A binder for this site on V-type proton ATPase subunit G, from Neurospora crassa, has to grip the side of a helix. Small alanines and larger nonpolar side chains run along that surface among charged ones, so burying greasy groups also means accommodating their water-loving neighbours. Every structure and outcome here was predicted by a model, and none was measured.

Target sequence: MSAQKSAGIQLLLDAEREATKIVQKAREYRTKRVREARDEAKKEIEAYKAQKEAEFKKFEAEHTQGNQAAQEEANAEAEARIREIKEAGNKNREQVIKDLLHAVFTPSPEAMAAH

Starting minibinder: SKEALIRRIEGIIDMIDDVADMISESQDGVAANPGAPNAEADKKLLDEIAAGHPKVRRKLVAILAAVNS

The two are predicted to dock like this:
Amino acid sequence: MSAQKSAGIQLLLDAEREATKIVQKAREYRTKRVREARDEAKKEIEAYKAQKEAEFKKFEAEHTQGNQAAQEEANAEAEARIREIKEAGNKNREQVIKDLLHAVFTPSPEAMAAH
Amino acid sequence: SKEALIRRIEGIIDMIDDVADMISESQDGVAANPGAPNAEADKKLLDEIAAGHPKVRRKLVAILAAVNS
Repeated sequence: MSAQKSAGIQLLLDAEREATKIVQKAREYRTKRVREARDEAKKEIEAYKAQKEAEFKKFEAEHTQGNQAAQEEANAEAEARIREIKEAGNKNREQVIKDLLHAVFTPSPEAMAAH
Repeated sequence: SKEALIRRIEGIIDMIDDVADMISESQDGVAANPGAPNAEADKKLLDEIAAGHPKVRRKLVAILAAVNS
């Protein structure tokens, strides 16, 4: 093989090698940028999810607090109603006692014979 | 064959020209966002690739001219 033909082949191979380096560097840059864009999108998605979870947890806490307050009000109403029933029963019991004492201390023959 | 060699060289020139266009667009993007954390490193890499393109292109054009002569 002549030195002139070998020199021409080497020039082509060198130029192809240099072109390959340019393409490879550009591909590496693009791969890096695609990965970085994906990572940034993932961070934005996770931040959005965290925001929506916080809003949902706040909503849940407000509903749970409201339900707890409603239950406490219902318990308080039940206790008040029980107290009212007991007070009414006590007044009735007192009135019955007064009626019996009145009948004993102001007896009539029918009330005494009825025994 | 000579025709196959010409097509091969022309294909390589077309490929590096397409890459150079992509690099130019990327350079514009980096310049538009100078506060990005990787801006200096990206600028350096893109500038190196862009500077290499005309050197390789001149070699390929010269070889293509020699083959066609």

The 69-residue binder laid two helices along the site, from target L11 to target E36. Each round was compared with the baseline, the best design up to that point. All swaps were in the binder, and residues belong to it unless labelled as the target's.

## Round 1: I23V and S26D

I23V with S26D was expected to improve binding. On helix 1, S26 had only grazed target Y29, whereas D26 rested against it and formed a salt bridge with target R30, as did neighbouring E25. The shorter V23 drew away from target A26. Pairing acids with arginine plausibly explained the gain, though neither swap was tested alone. Both entered the baseline.

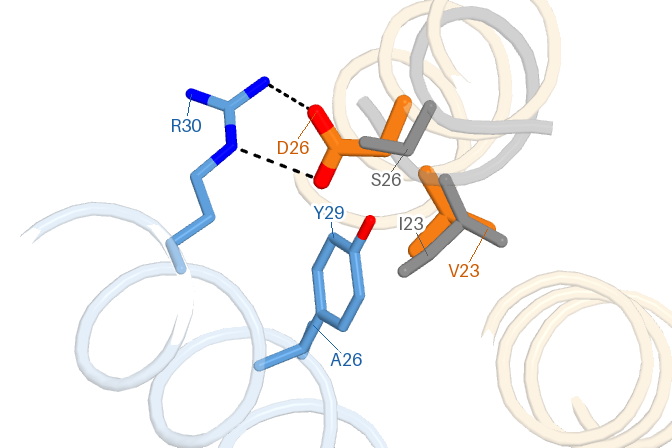
S26D and I23V near target A26, Y29 and R30, with old side chains gray, new ones orange and target residues blue. The close-ups each come from a single predicted structure, whose polar contacts are dashed; the text goes by what most predictions agree on, which may be fewer bonds.

## Round 2: V19S and L45A

The V19S and L45A variant was predicted to be about as able to bind as the baseline, and was set aside. Serine kept valine's contact with target V23. On helix 2, A45 lost leucine's contact with target Y29, while D42 switched its salt bridge from target K32 to target R33. Gains and losses may have cancelled.

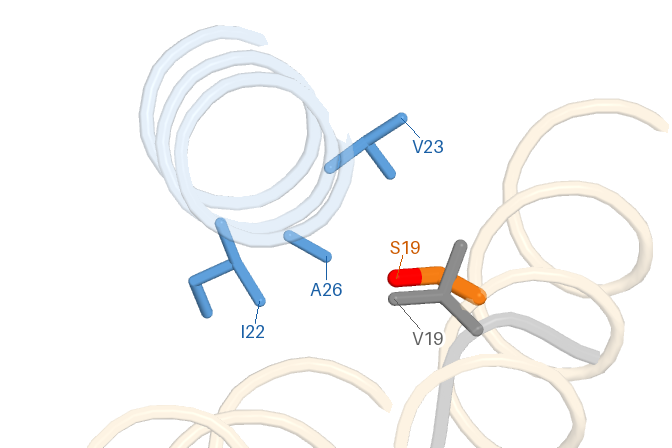
V19S beside target I22, V23 and A26.

## Round 3: D26E and K59W

With D26E and K59W, predicted engagement faded sharply, and both were dropped. D26 had paired with target R30, and K59 with target E18. Glutamate lengthened one partner and tryptophan removed the other's charge, perhaps disrupting both bridges, but the binder could not be placed reliably enough to tell.

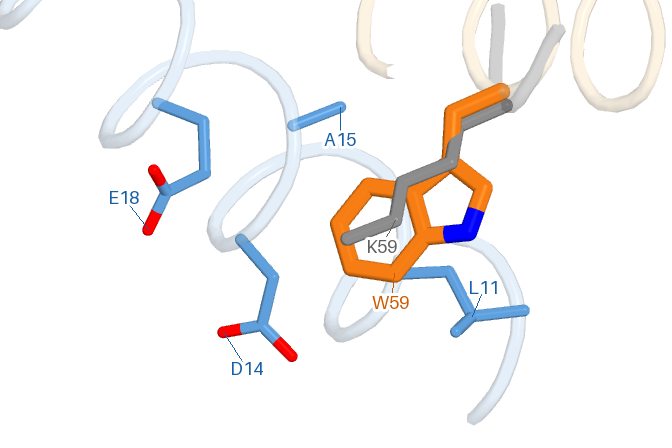
K59W with target L11, D14, A15 and E18.

## Round 4: V19A and M22I

The computed call for V19A with M22I was binding slightly up, and both were kept. A19 still met target V23. I22 stayed against target R30 but lacked methionine's backbone hydrogen bond to it. Binder V23 settled onto target A26 as L45 eased off target Y29. These mixed changes did not clearly explain the gain.

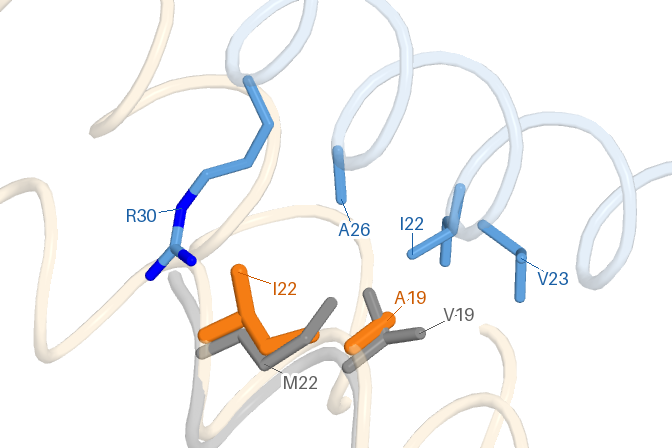
V19A and M22I facing target I22, V23, A26 and R30.

## Round 5: A19S and L45A

Once A19S and L45A were made, the modelled interaction was undermined, so the baseline stood. A19 had sat against target V23, which serine only brushed, and A45 lost leucine's faint touch on target Y29. Binder M15 and V23 also lost contacts, suggesting that helix 1 had loosened despite gains along helix 2.

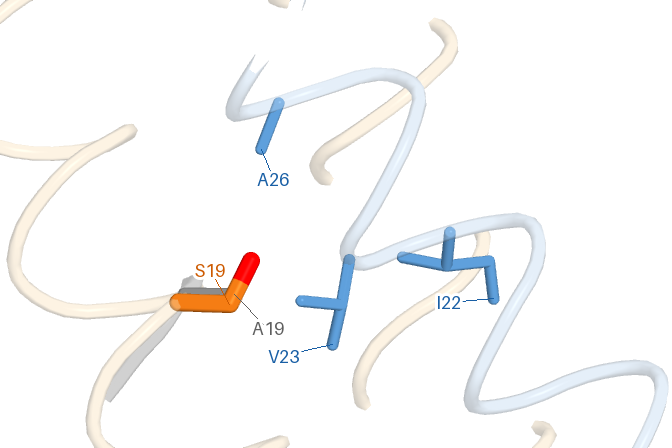
A19S near target I22, V23 and A26.

## Round 6: A19S and I22M

A19S with I22M was expected to improve binding slightly, and the pair joined the baseline. Where isoleucine had met only target R30, methionine spanned target A26, R27 and R30 and restored the backbone hydrogen bond. This time S19 held against target V23. Serine's fit seemed to depend on its surroundings, perhaps on the flexible methionine one turn away.

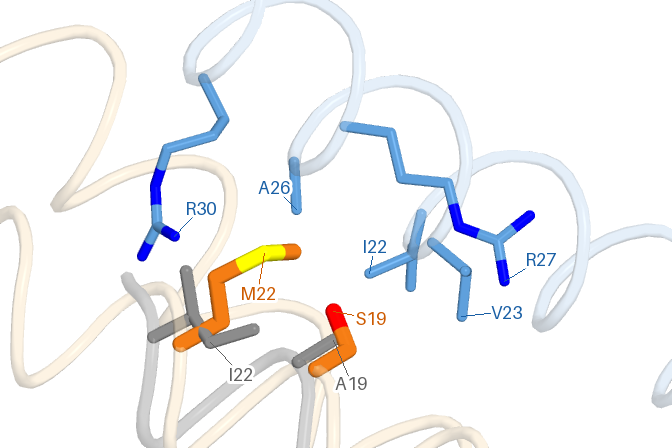
I22M and A19S along target I22, V23, A26, R27 and R30.

## Round 7: E48D and I63Y

The E48D and I63Y variant's engagement was predicted to fade, and neither swap was kept. Position 48 made no lasting contact in either form. I63 had lain against target L11 and L12; tyrosine left the first of these and hydrogen-bonded to the backbone of target G8. That bond probably failed to repay the lost nonpolar packing.

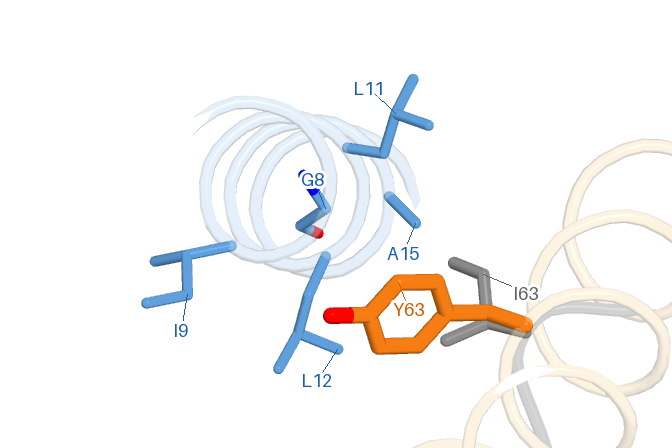
I63Y among target G8, I9, L11, L12 and A15.

## Round 8: I16V and G29D

For I16V with G29D, the computed call was roughly flat binding, leaving the baseline unchanged. Valine covered target A19 as isoleucine had, although V56 lost contact with target I22. D29 added an acid where glycine had touched nothing, but it only skimmed target R33 and formed no salt bridge.

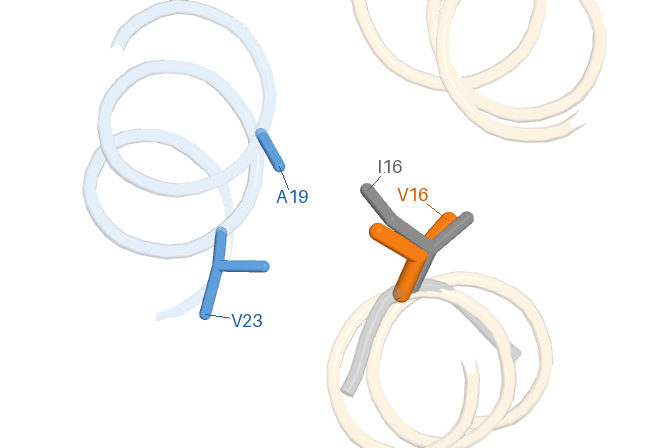
I16V beside target A19 and V23.

## Round 9: I49L and V56N

Once I49L and V56N were made, the predicted interaction weakened, and both were discarded. L49 preserved the contacts with target K25 and A26. N56 kept valine's neighbours, target E18, A19 and I22, and added hydrogen bonds to target E18 and the backbone of target A15. Burying an amide strips away its water, a cost these bonds may not have covered.

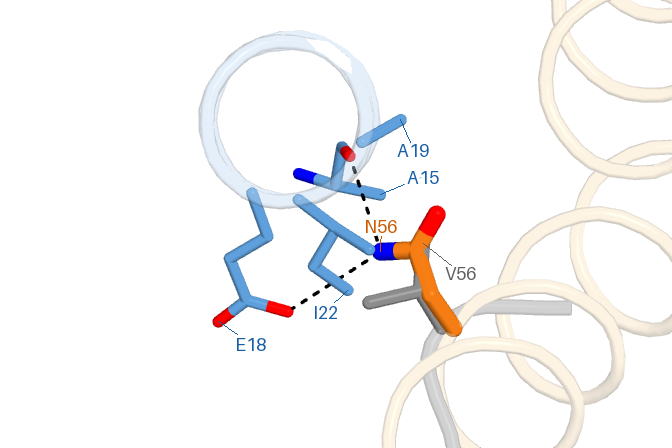
V56N with target A15, E18, A19 and I22.

## Round 10: I12Y and I63D

I12Y with I63D was expected to weaken binding greatly, and the baseline stayed. I12 had leaned on target E16, and I63 on target L11 and L12. No trustworthy arrangement emerged for the variant. A bulky ring may have crowded the first spot, while a charge would poorly suit the leucines.

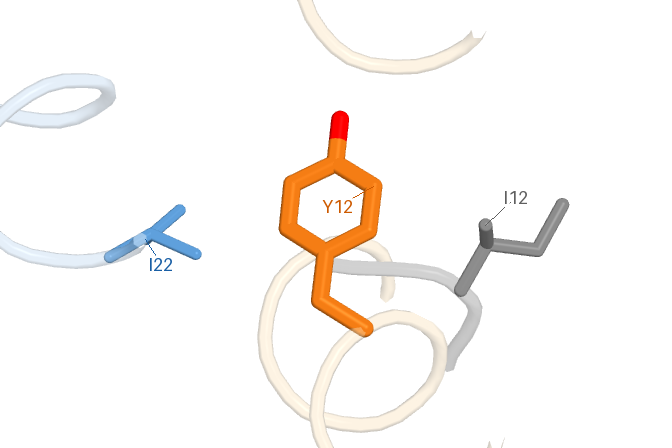
I12Y and target I22, with the old binder laid onto the new pose.

## Round 11: M22I and I63L

The M22I and I63L variant was modelled as about equally able to bind, and was not adopted. Leucine retained the contacts with target L11 and L12, as suited a similar aliphatic side chain. I22 kept the backbone hydrogen bond to target R30 but gave up methionine's broad packing, which therefore seemed dispensable here.

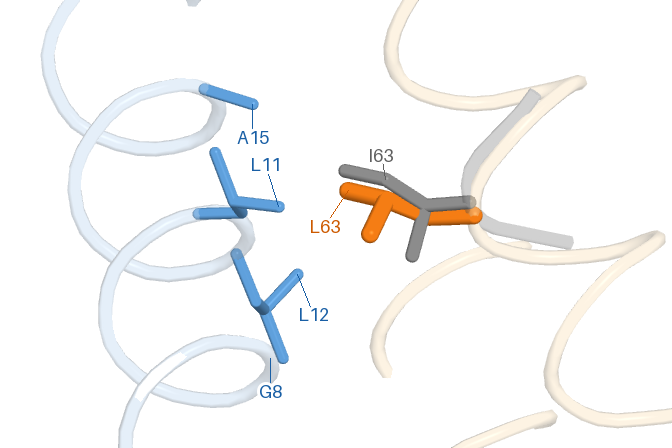
I63L near target G8, L11, L12 and A15.

## Round 12: D26W and G29E

With D26W and G29E, predicted engagement remained about steady, and the baseline was retained. Tryptophan traded aspartate's salt bridge for packing across target A26, Y29 and R30, its broad ring perhaps offsetting the missing charge. E29, like glycine, found no regular partner.

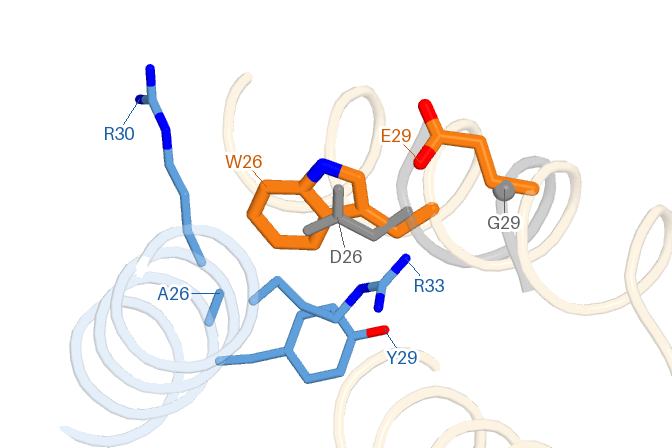
D26W and G29E facing target A26, Y29, R30 and R33.

## Round 13: D26L and L45A

The computed call for D26L with L45A was binding slightly down, so neither carried forward. L26 lay against target R30 and R33 but could not replace aspartate's salt bridge, a plausible source of the loss. A45 made contact with target Y29, which leucine had only grazed.

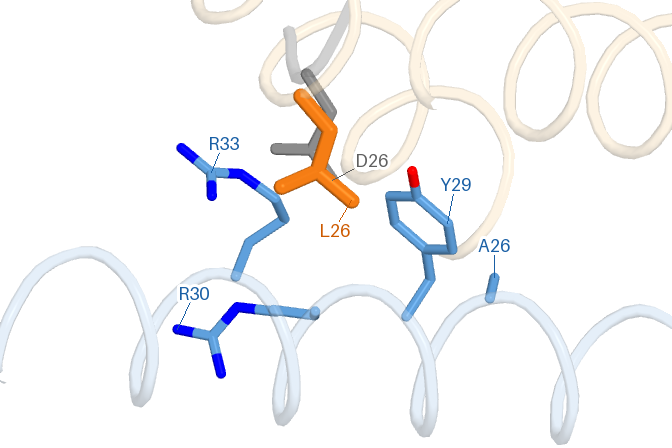
D26L beside target A26, Y29, R30 and R33.

## Round 14: M22W and K59H

Once M22W and K59H were made, the modelled interaction was undermined, and both were dropped. W22 kept methionine's contacts with target R27 and R30 but lost target A26. Histidine, shorter than lysine and mostly neutral, gave up the salt bridge to target E18. Either change could have been responsible.

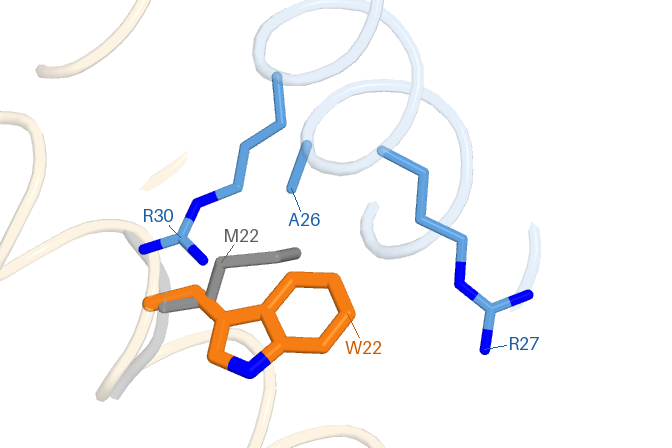
M22W near target A26, R27 and R30.

## Round 15: D26L and G52A

D26L with G52A was expected to weaken binding, and the baseline held. Leucine again removed the bridge to target R30, while alanine's methyl reached target I22, which glycine had scarcely met. L26 also touched target L100, and M15 touched target A111 and M112. Such distant partners suggested a changed arrangement, making blame hard to assign.

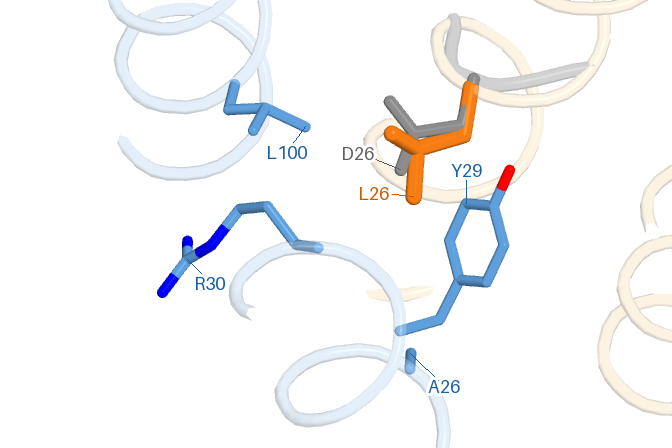
D26L with target A26, Y29, R30 and L100, the old binder laid onto the new pose.

## Round 16: G29D and L45A

The G29D and L45A variant was predicted to be slightly better able to bind, and both swaps were kept. Unlike glycine, D29 formed a salt bridge with target R33, as did D42. A45 sat against target Y29, which leucine had only brushed, while D26 left that ring. Charge pairing probably helped, though G29D had brought no net gain alongside I16V.

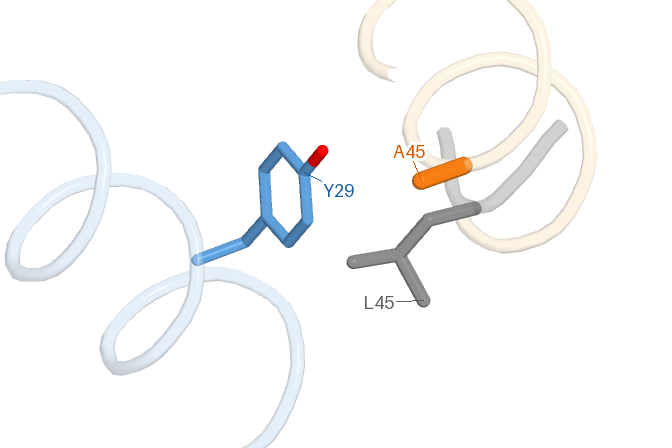
L45A beside target Y29.

## What the predictions favored

The best design came from round 16 and carried V19S, I23V, S26D, G29D and L45A. Its predicted binding was far better than the start's, with moderate confidence in the modelled interface.

Final sequence: SKEALIRRIEGIIDMIDDSADMVSEDQDDVAANPGAPNAEADKKALDEIAAGHPKVRRKLVAILAAVNS

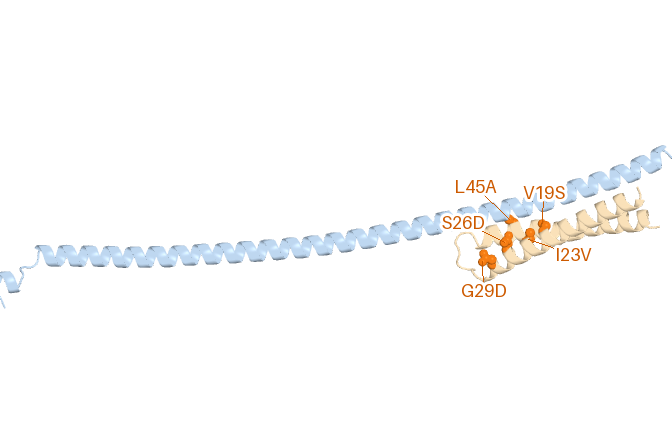
The whole final complex, target pale blue and binder pale orange, with side chains that differ from the start as orange spheres.

The predictions favored a largely nonpolar strip: I16 on target A19, V56 against target A19 and I22, and isoleucine or leucine at 63 on target L11 and L12. Serine, alanine and valine could each fit at 19, and methionine at 22 gave the widest packing. Around that strip they favored complementary charges, with E25 and D26 at target R30, D29 and D42 at target R33, and K59 at target E18. Position 45 needed no large side chain.

Because swaps came in pairs, the cautions remain inferences. The predictions argued against asparagine at 56, tyrosine or aspartate at 63, bulky rings at 12 or 22, leucine at 26, and giving up the lysine at 59.